# Side-chain changes in a minibinder against a bacterial methyltransferase

The target was bacterial 5-methyltetrahydropteroyltriglutamate/homocysteine S-methyltransferase.

Target sequence: MTILNHTLGFPRVGLRRELKKAQESYWAGNSTREELLAVGRELRARHWDQQKQAGIDLLPVGDFAWYDHVLTTSLLLGNVPPRHQNKDGSVDIDTLFRIGRGRAPTGEPAAAAEMTKWFNTNYHYMVPEFVKGQQFKLTWTQLLEEVDEALALGHKVKPVLLGPVTYLWLGKVKGEQLIA

Starting minibinder sequence: QSFAGYIMDIFKLLLEYLKNHKYKYLVEIIHPFEDGSDIIYQAEKSDDNDHDDGEIIFDVVAYDPKGNPTYFKVRV

Computed backbone of the complex, before any changes:
């Protein structure tokens, strides 16, 4: 009989401070995108190893976020407000930063999404924006890449995703009614 | 499209996200609520996937906040 220990979402206080410094360096033009992504990779590897050392057998993937988990879900589902869309149709980390903070090293600045509190916590997220006739499609493959990353390190993994009821509840319709 | 229709579309899309990935794993889909309770869906590819070449069946269990399971299959 094998019991796999696993947890949902793990607080990462040290990760937040190191990540913020790396992001600020990238936003200021003092480091490259590749350097930022490498910091994310190193932080994910360290956090997975710490969980393994603490006795977690089945490690969650998807708890890492460059900004917040709701924004990550928006990009996963192809929900990018038109003002933040790249002209070539691509979705990348600068798309995420423009939605979150209004600007990034590439692309045209535009109004950031509304930020609000997650229920009764101090955790803040970027409010998903919906349009009339909203469509969803998979566009940003970061979760699968992180799964592959963890597997390459020899871990057993459990992808963890924000559910559609919660995601739709957290979002708003801009200018038109999405949900009757 | 109704709220329930959007929920089902996104749920199937999340499962389809994993449909073609070579690694077979348990996936969790979490619906946290304000009172701290969660409804948790756990999905994995079914052993029944020798039926149709273009579709993947997932075995899903949904746990209510009390831990009571409901079992069903989803085809994507």
């Amino acid at each position: 009989m094998t019991i796999l220990n696993h947890t949902l979402g793990f607080p990462r206080v040290g990760l937040r401070r190191e990540l913020k410094k790396a992001q600020e360096s990238y936003w200021a033009g003092n480091s490259t995108r590749e350097e930022l992504l490498a910091v994310g990779r190193e932080l994910r590897a360290r956090h997975w190893d710490q969980q393994k050392q603490a006795g977690i057998d089945l490690l969650p993937v998807g708890d890492f976020a460059w900004y917040d988990h709701v924004l990550t879900t928006s990009l996963l589902l192809g929900n990018v407000p038109p003002r933040h869309q790249n002209k070539d149709g691509s979705v990348d980390i600068d798309t995420l930063f423009r939605i979150g903070r209004g600007r990034a090293p590439t692309g045209e600045p535009a109004a950031a999404a509304e930020m609000t509190k997650w229920f009764n916590t101090n955790y803040h997220y970027m409010v998903p924006e919906f349009v009339k006739g909203q469509q969803f499609k998979l566009t940003w493959t970061q979760l699968l890449e992180e799964v592959d990353e963890a597997l390459a390190l020899g871990h057993k993994v459990k992808p963890v995703l924000l559910g559609p009821v919660t995601y739709l509840w957290l979002g708003k319709v801009k200018g038109e009614q999405l949900i009757a | 499209q109704s709220f329930a229709g959007y929920i089902m579309d996104i749920f199937k899309l999340l499962l389809e996200y994993l449909k073609n990935h070579k690694y077979k794993y348990l996936v969790e889909i979490i619906h946290p609520f304000e009172d701290g309770s969660d409804i948790i869906y756990q999905a994995e590819k079914s052993d029944d996937n020798d039926h149709d070449d273009g579709e993947i069946i997932f075995d899903v269990v949904a746990y209510d906040p009390k831990g009571n399971p409901t079992y069903f299959k989803v085809r994507v």

All structures and binding outcomes described here were computed predictions, not measurements.

## Glu28→His

Changing Glu28→His in the binder's first strand left the modelled interface about as good as that of the starting design, the initial baseline. The glutamate had formed a salt bridge with target Lys158, while its backbone hydrogen-bonded to target Pro159 and Leu161. Histidine gave up the salt bridge but still lay against Lys158 and kept the backbone pairing. Nearby, binder Ile30 lost contact with target Leu8. Neither loss appeared to matter much, and the baseline stayed as it was.

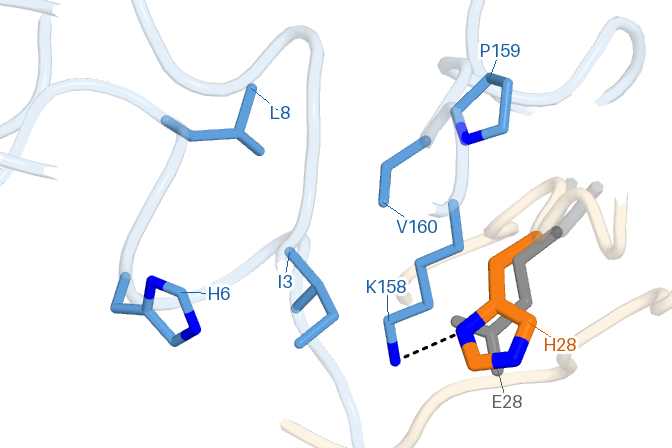
Glu28→His, with the old side chain in gray, the new one in orange and target residues, including Lys158, Pro159 and Val160, in blue. Dashes in these pictures mark polar contacts in a single prediction; the text goes by what most predictions agree on, which may be fewer bonds.

## Leu18→Arg

The Leu18→Arg variant, altered in the binder's first helix, was a poorer predicted binder and was set aside. Leucine had only grazed target Leu144. The arginine variant could not be placed reliably on the target, so its contacts were unknown. One plausible cost was bringing a charged group, which needs water or polar partners, close to a nonpolar patch.

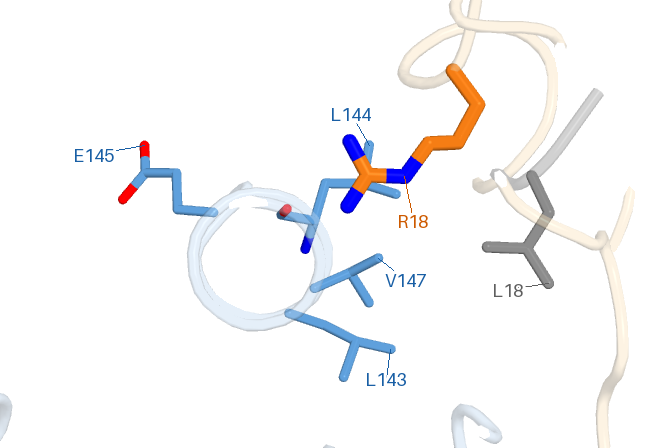
Leu18→Arg, laid onto the earlier design's pose, near target Leu143, Leu144, Glu145 and Val147.

## Leu18→Met

At the same position, Leu18→Met made no appreciable difference to predicted binding. The marginal contact with target Leu144 disappeared, methionine found no stable partner, and binder Ile30 drew away from target Leu8. Exchanging one flexible, nonpolar side chain for another seemed to cost little where the original had contributed little. Leucine remained in the baseline.

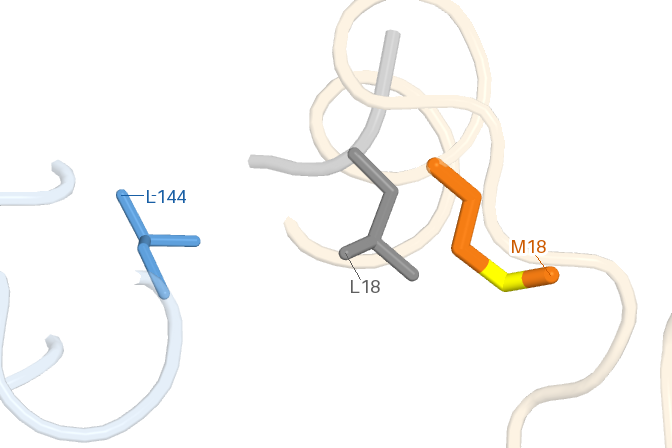
Leu18→Met beside target Leu144.

## Glu28→Lys

The modelled interface deteriorated with Glu28→Lys, and the change was not kept. It put a positive charge where the binder's first strand had offered a negative partner to target Lys158. No dependable bound arrangement emerged, but repulsion between the lysines was a reasonable inference. Loss of the salt bridge alone was an unlikely cause, since histidine had removed it without penalty.

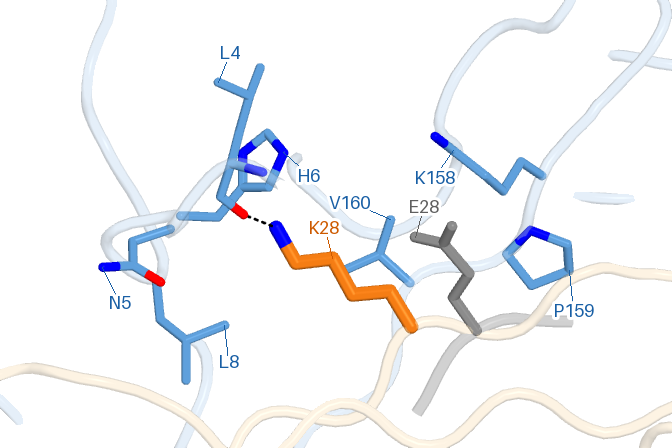
Glu28→Lys among target residues including His6, Leu8, Lys158 and Val160.

## Gln1→Pro

Predicted binding was essentially unchanged by Gln1→Pro, at the binder's amino terminus. Neither residue made a lasting contact with the target. Proline restricts the backbone, but at a chain end outside the interface that restriction probably had little to act on. The baseline kept glutamine.

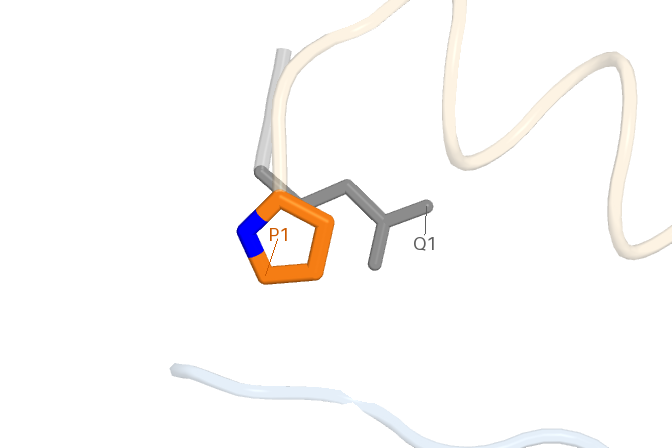
Gln1→Pro, with no target residue near enough to be drawn.

## Ile29→Trp

The Ile29→Trp variant, with a larger side chain in the first strand, was level with the baseline as a predicted binder. Isoleucine had rested against target Leu161, and tryptophan extended that contact to Gly163 and Pro164. In the binder's helix, Phe11 took over from Ile7 in touching target Pro164, while binder Ile30 lost target Leu8. The site evidently had room for a large ring, although the gains and losses may have cancelled. The change was not carried forward.

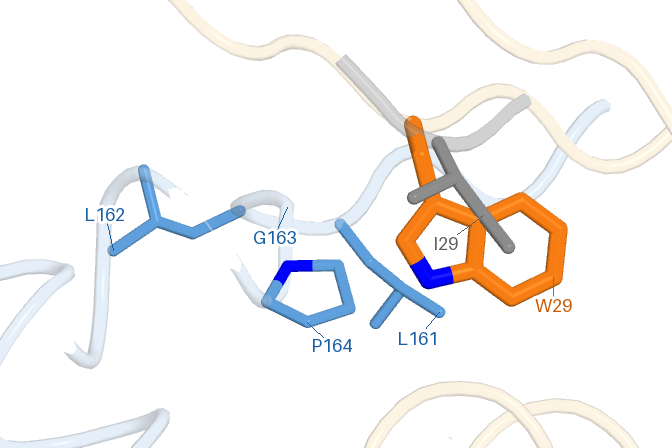
Ile29→Trp alongside target Leu161, Leu162, Gly163 and Pro164.

## Pro32→Tyr

With Pro32→Tyr, farther along the first strand, the modelled interface improved, and this variant became the baseline. Proline had touched target Trp118, Leu162 and Thr166, with a hydrogen bond from its backbone to Thr166. Tyrosine preserved that bond and the contacts with Trp118 and Leu162, and it also reached target Leu8 and hydrogen-bonded to Thr7. An aromatic ring offers more surface than proline and generally suits a strand better, and either property could have helped.

The effects spread beyond the site. Binder Glu16 met target Leu138, and binder Tyr25 met Val157. Meanwhile, binder Tyr17 lost its hydrogen bond to the backbone of target Leu144, and binder Ile30 no longer touched Leu8.

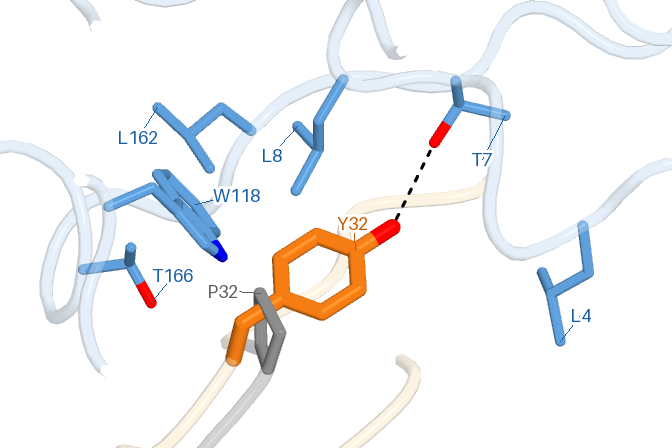
Pro32→Tyr with target residues including Thr7, Leu8, Trp118, Leu162 and Thr166.

## Glu16→Ile

On the new baseline, Glu16→Ile in the first helix had no clear effect on predicted binding and was not retained. Isoleucine leaned on target Leu138 as glutamate had, so a more hydrophobic side chain won no new partner. Binder Tyr32 lost its hydrogen bond to target Thr7 at no evident cost, which suggested that this bond was not the main source of tyrosine's advantage.

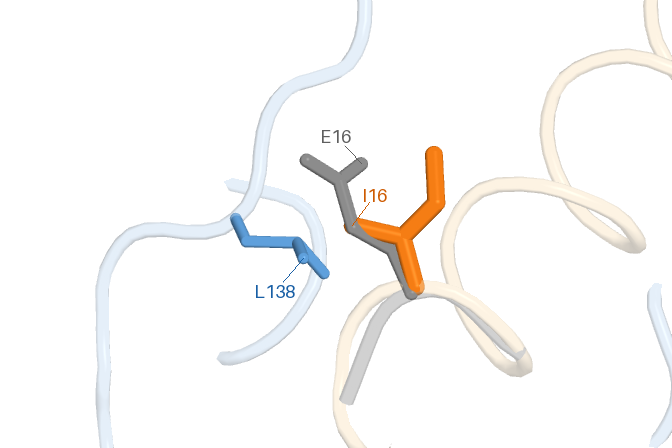
Glu16→Ile next to target Leu138.

## Leu14→Ala

Shortening a side chain in the first helix by Leu14→Ala gave a poorer predicted binder, so leucine stayed. It had lain against target Leu161, a nonpolar residue on the strand that paired with the binder. The alanine variant yielded no trustworthy model of the complex. A methyl group probably could not span the same distance, leaving a gap in the hydrophobic packing between helix and target.

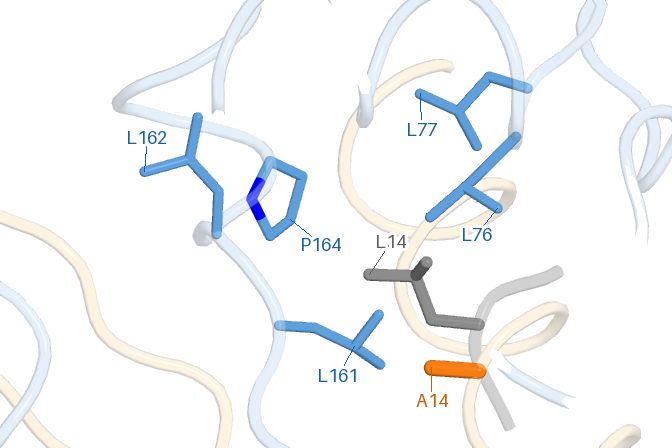
Leu14→Ala with target Leu76, Leu77, Leu161, Leu162 and Pro164.

## Ile29→Arg

The modelled interface deteriorated sharply after Ile29→Arg, and the baseline was left alone. Isoleucine had contacted target Leu161 from between binder Glu28 and Ile30, whose backbones bonded to the target strand. With arginine, the binder's placement was too uncertain for contacts to be read. Because tryptophan had been tolerated, size alone was a weak explanation. More likely, a charge was costly in these nonpolar surroundings and may have disturbed the strand pairing.

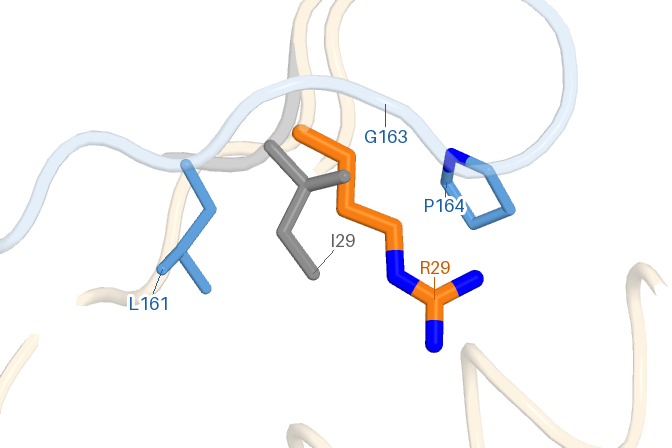
Ile29→Arg near target Leu161, Gly163 and Pro164.

## Leu18→Phe

Leu18→Phe produced a much better predicted binder and joined Tyr32 in the baseline. In the preceding baseline, this helix position had made no persistent contact with the target. Phenylalanine reached target Leu144, Pro159 and Leu161, bridging a helix and a strand of the target. Binder His21 also gained a contact with target Val147, while binder Tyr6 lost one with Leu168.

The ring was a good chemical match for this nonpolar patch, consistent with the poor showing of arginine. The new contacts did not, however, establish that ring packing was what produced so large a gain.

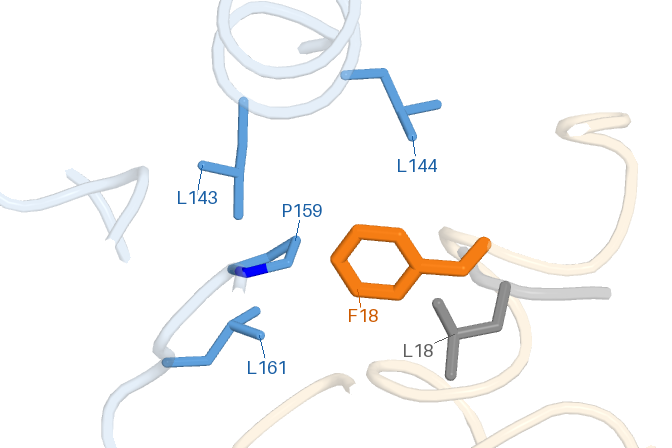
Leu18→Phe with target Leu143, Leu144, Pro159 and Leu161.

## Glu28→Tyr

The modelled interface held steady with Glu28→Tyr. Like glutamate in this baseline, tyrosine lay along target Lys158 and Val160 and paired through its backbone with Pro159 and Leu161. The salt bridge was lost, and binder Tyr6 picked up contacts with target Leu168 and Leu178. As with histidine, the negative charge seemed dispensable while the strands stayed paired. Glutamate remained in place.

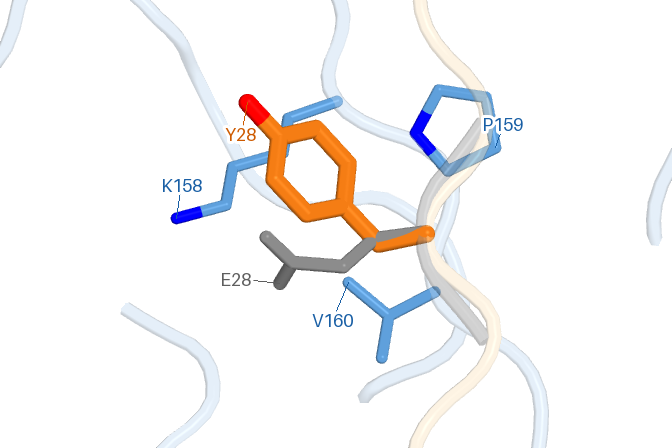
Glu28→Tyr beside target Lys158, Pro159 and Val160.

## Tyr32→Met

Replacing the ring at position 32, Tyr32→Met, made for a poorer predicted binder, and tyrosine was kept. In this baseline, tyrosine had contacted target Trp118 and Leu162. Methionine retained Trp118 and the backbone hydrogen bond to target Thr166, but exchanged Leu162 for target Ile3 and Thr7. Binder Tyr6 also gained a contact with target Leu178. These additions did not compensate. Taken with the proline comparison, the result suggested that a broad ring against both Trp118 and Leu162 fitted better than a small ring or a flexible chain.

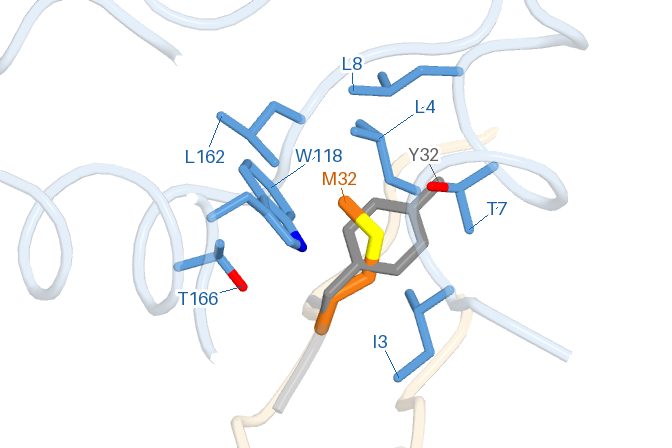
Tyr32→Met among target residues including Ile3, Thr7, Trp118, Leu162 and Thr166.

## His31→Asp

His31→Asp, at the neighboring strand position, improved the modelled interface and was carried into the baseline. Histidine had touched target Gly163, Pro164 and Val165 without hydrogen bonding to them. Aspartate gave up Pro164 but formed hydrogen bonds to the backbone of Val165 and Thr166 and to the Thr166 side chain. Binder Tyr6 also regained target Leu168.

Val165 and Thr166 lay in the first turn of a target helix, where backbone amide groups lack their usual helical partners. A short, negatively charged side chain is well suited to accepting their hydrogen bonds, so the gain probably came from capping this helix across the interface.

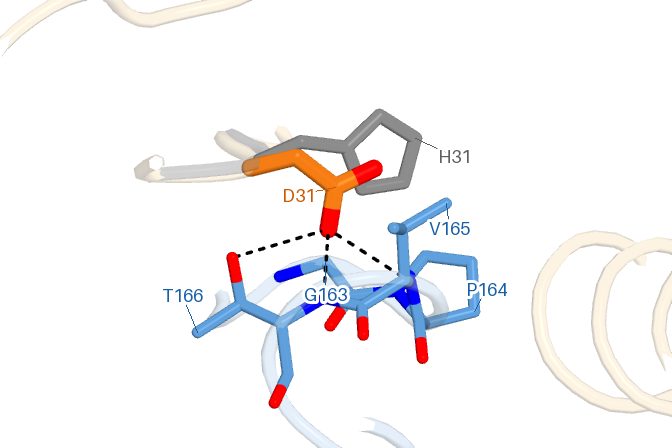
His31→Asp with target Gly163, Pro164, Val165 and Thr166.

## Tyr23→Arg

In the loop after the binder's first helix, Tyr23→Arg neither helped nor harmed predicted binding. Both side chains touched target Leu151, with arginine presumably using its hydrocarbon stem. In contrast to positions 18 and 29, this site may have allowed the charged tip to stay in water. The baseline retained tyrosine.

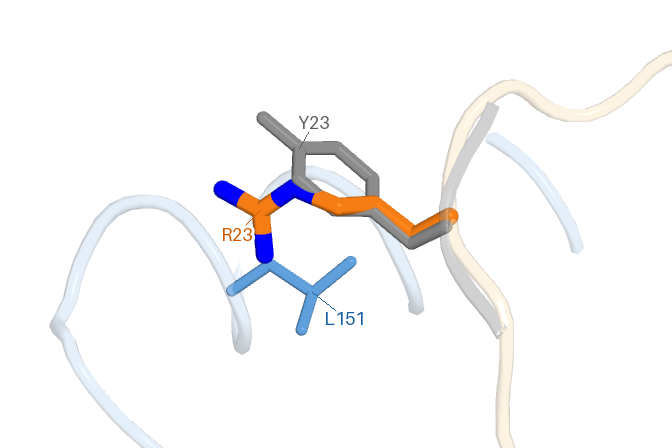
Tyr23→Arg next to target Leu151.

## Phe33→Tyr

The Phe33→Tyr variant, changed at the end of the first strand, matched the baseline in predicted binding and was not adopted. Either ring rested on target Val165. The added hydroxyl made no hydrogen bond to the target, so the two residues appeared to do the same job.

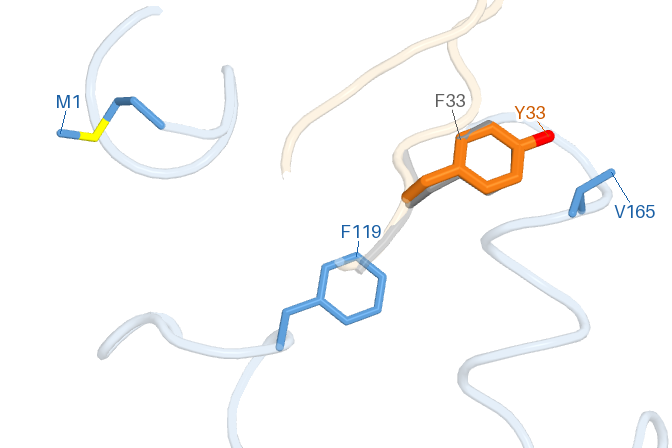
Phe33→Tyr with target Met1, Phe119 and Val165.

## Glu28→Trp

Little changed in the quality of the modelled interface with Glu28→Trp, and glutamate again stayed. Tryptophan lost the salt bridge while maintaining the contacts with target Lys158 and Val160 and the backbone bonds to Pro159 and Leu161. Position 28 thus accepted very different shapes. Of the replacements tried, only the positively charged lysine carried a penalty.

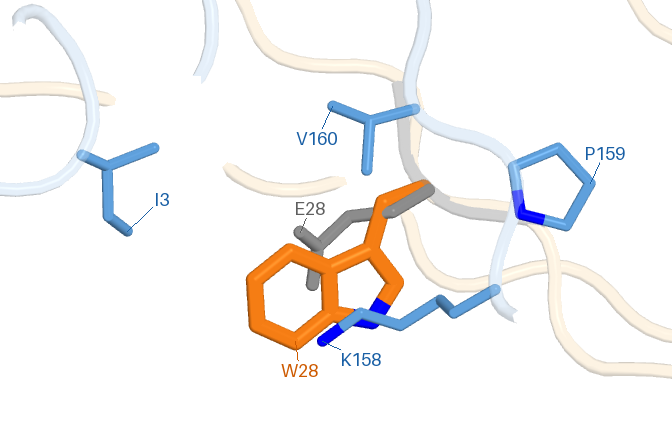
Glu28→Trp near target Ile3, Lys158, Pro159 and Val160.

## Phe18→Ser

Phe18→Ser, in the first helix, left predicted binding about the same, and the baseline kept phenylalanine. Serine replaced none of the ring's contacts with target Leu144, Pro159 and Leu161. Binder His21 also lost target Leu144, and binder Tyr17 lost its contact with Thr141 and its hydrogen bond to the Leu143 backbone. In exchange, Tyr17 bonded to the backbone of target Leu76, while binder Leu13 and Leu14 met target Lys137 and Leu77, respectively.

The contacts did not readily explain why removing the ring cost so little when introducing it had helped so much. The rearranged helix contacts, or the Asp31 acquired in between, may have compensated, but no variant separated these possibilities.

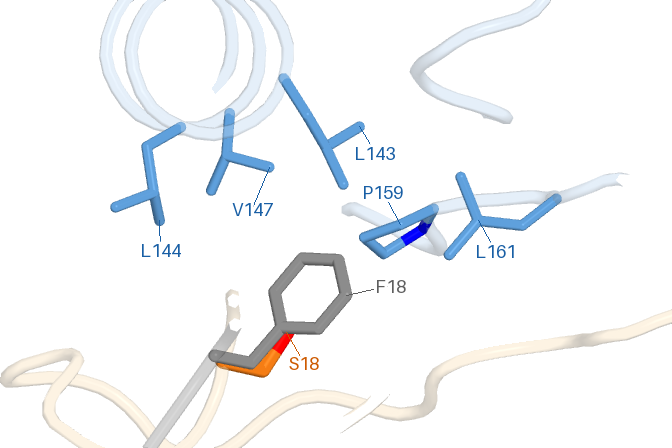
Phe18→Ser with target Leu143, Leu144, Val147, Pro159 and Leu161.

## Leu18→Phe + His31→Asp + Pro32→Tyr

The best design of the series carried Leu18→Phe + His31→Asp + Pro32→Tyr. It was a far better predicted binder than the starting design, and its interface was modelled with confidence.

Final sequence: QSFAGYIMDIFKLLLEYFKNHKYKYLVEIIDYFEDGSDIIYQAEKSDDNDHDDGEIIFDVVAYDPKGNPTYFKVRV

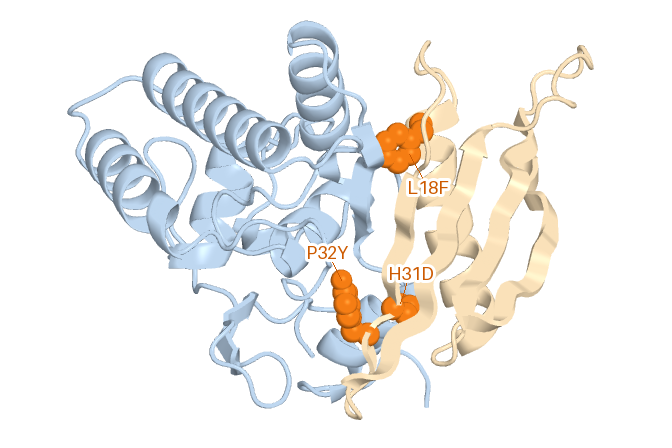
The whole final complex, with the target in pale blue, the binder in pale orange and the side chains of Leu18→Phe + His31→Asp + Pro32→Tyr as orange spheres.

## What the predictions favored

The predictions favored a binder that paired a strand with the target and laid a largely hydrophobic helix beside it. The backbones of binder residues 28 and 30 bonded to target Pro159, Leu161 and Gly163. Beyond them, the preferred side chains were a short hydrogen-bond acceptor, aspartate, at position 31, facing target Val165 and Thr166, and an aromatic ring, tyrosine, at position 32, against target Trp118 and Leu162.

Around target Leu161, the models favored substantial nonpolar side chains at binder positions 14 and 29. Phenylalanine at position 18 gave the largest predicted gain, although serine's later parity showed that the ring was not essential in the final design. Binder Phe3, Tyr6, Ile7, Ile10, Leu13 and Tyr17 formed much of the remaining helical contact surface, but their preferences went untested. Positions 1, 16, 23 and 33 tolerated the replacements tried, and position 28 did not need its salt bridge.

The changes to avoid, by these predictions, were a positive charge at position 18, 28 or especially 29, truncation of Leu14 to alanine, and exchange of the Tyr32 ring for a flexible chain such as methionine.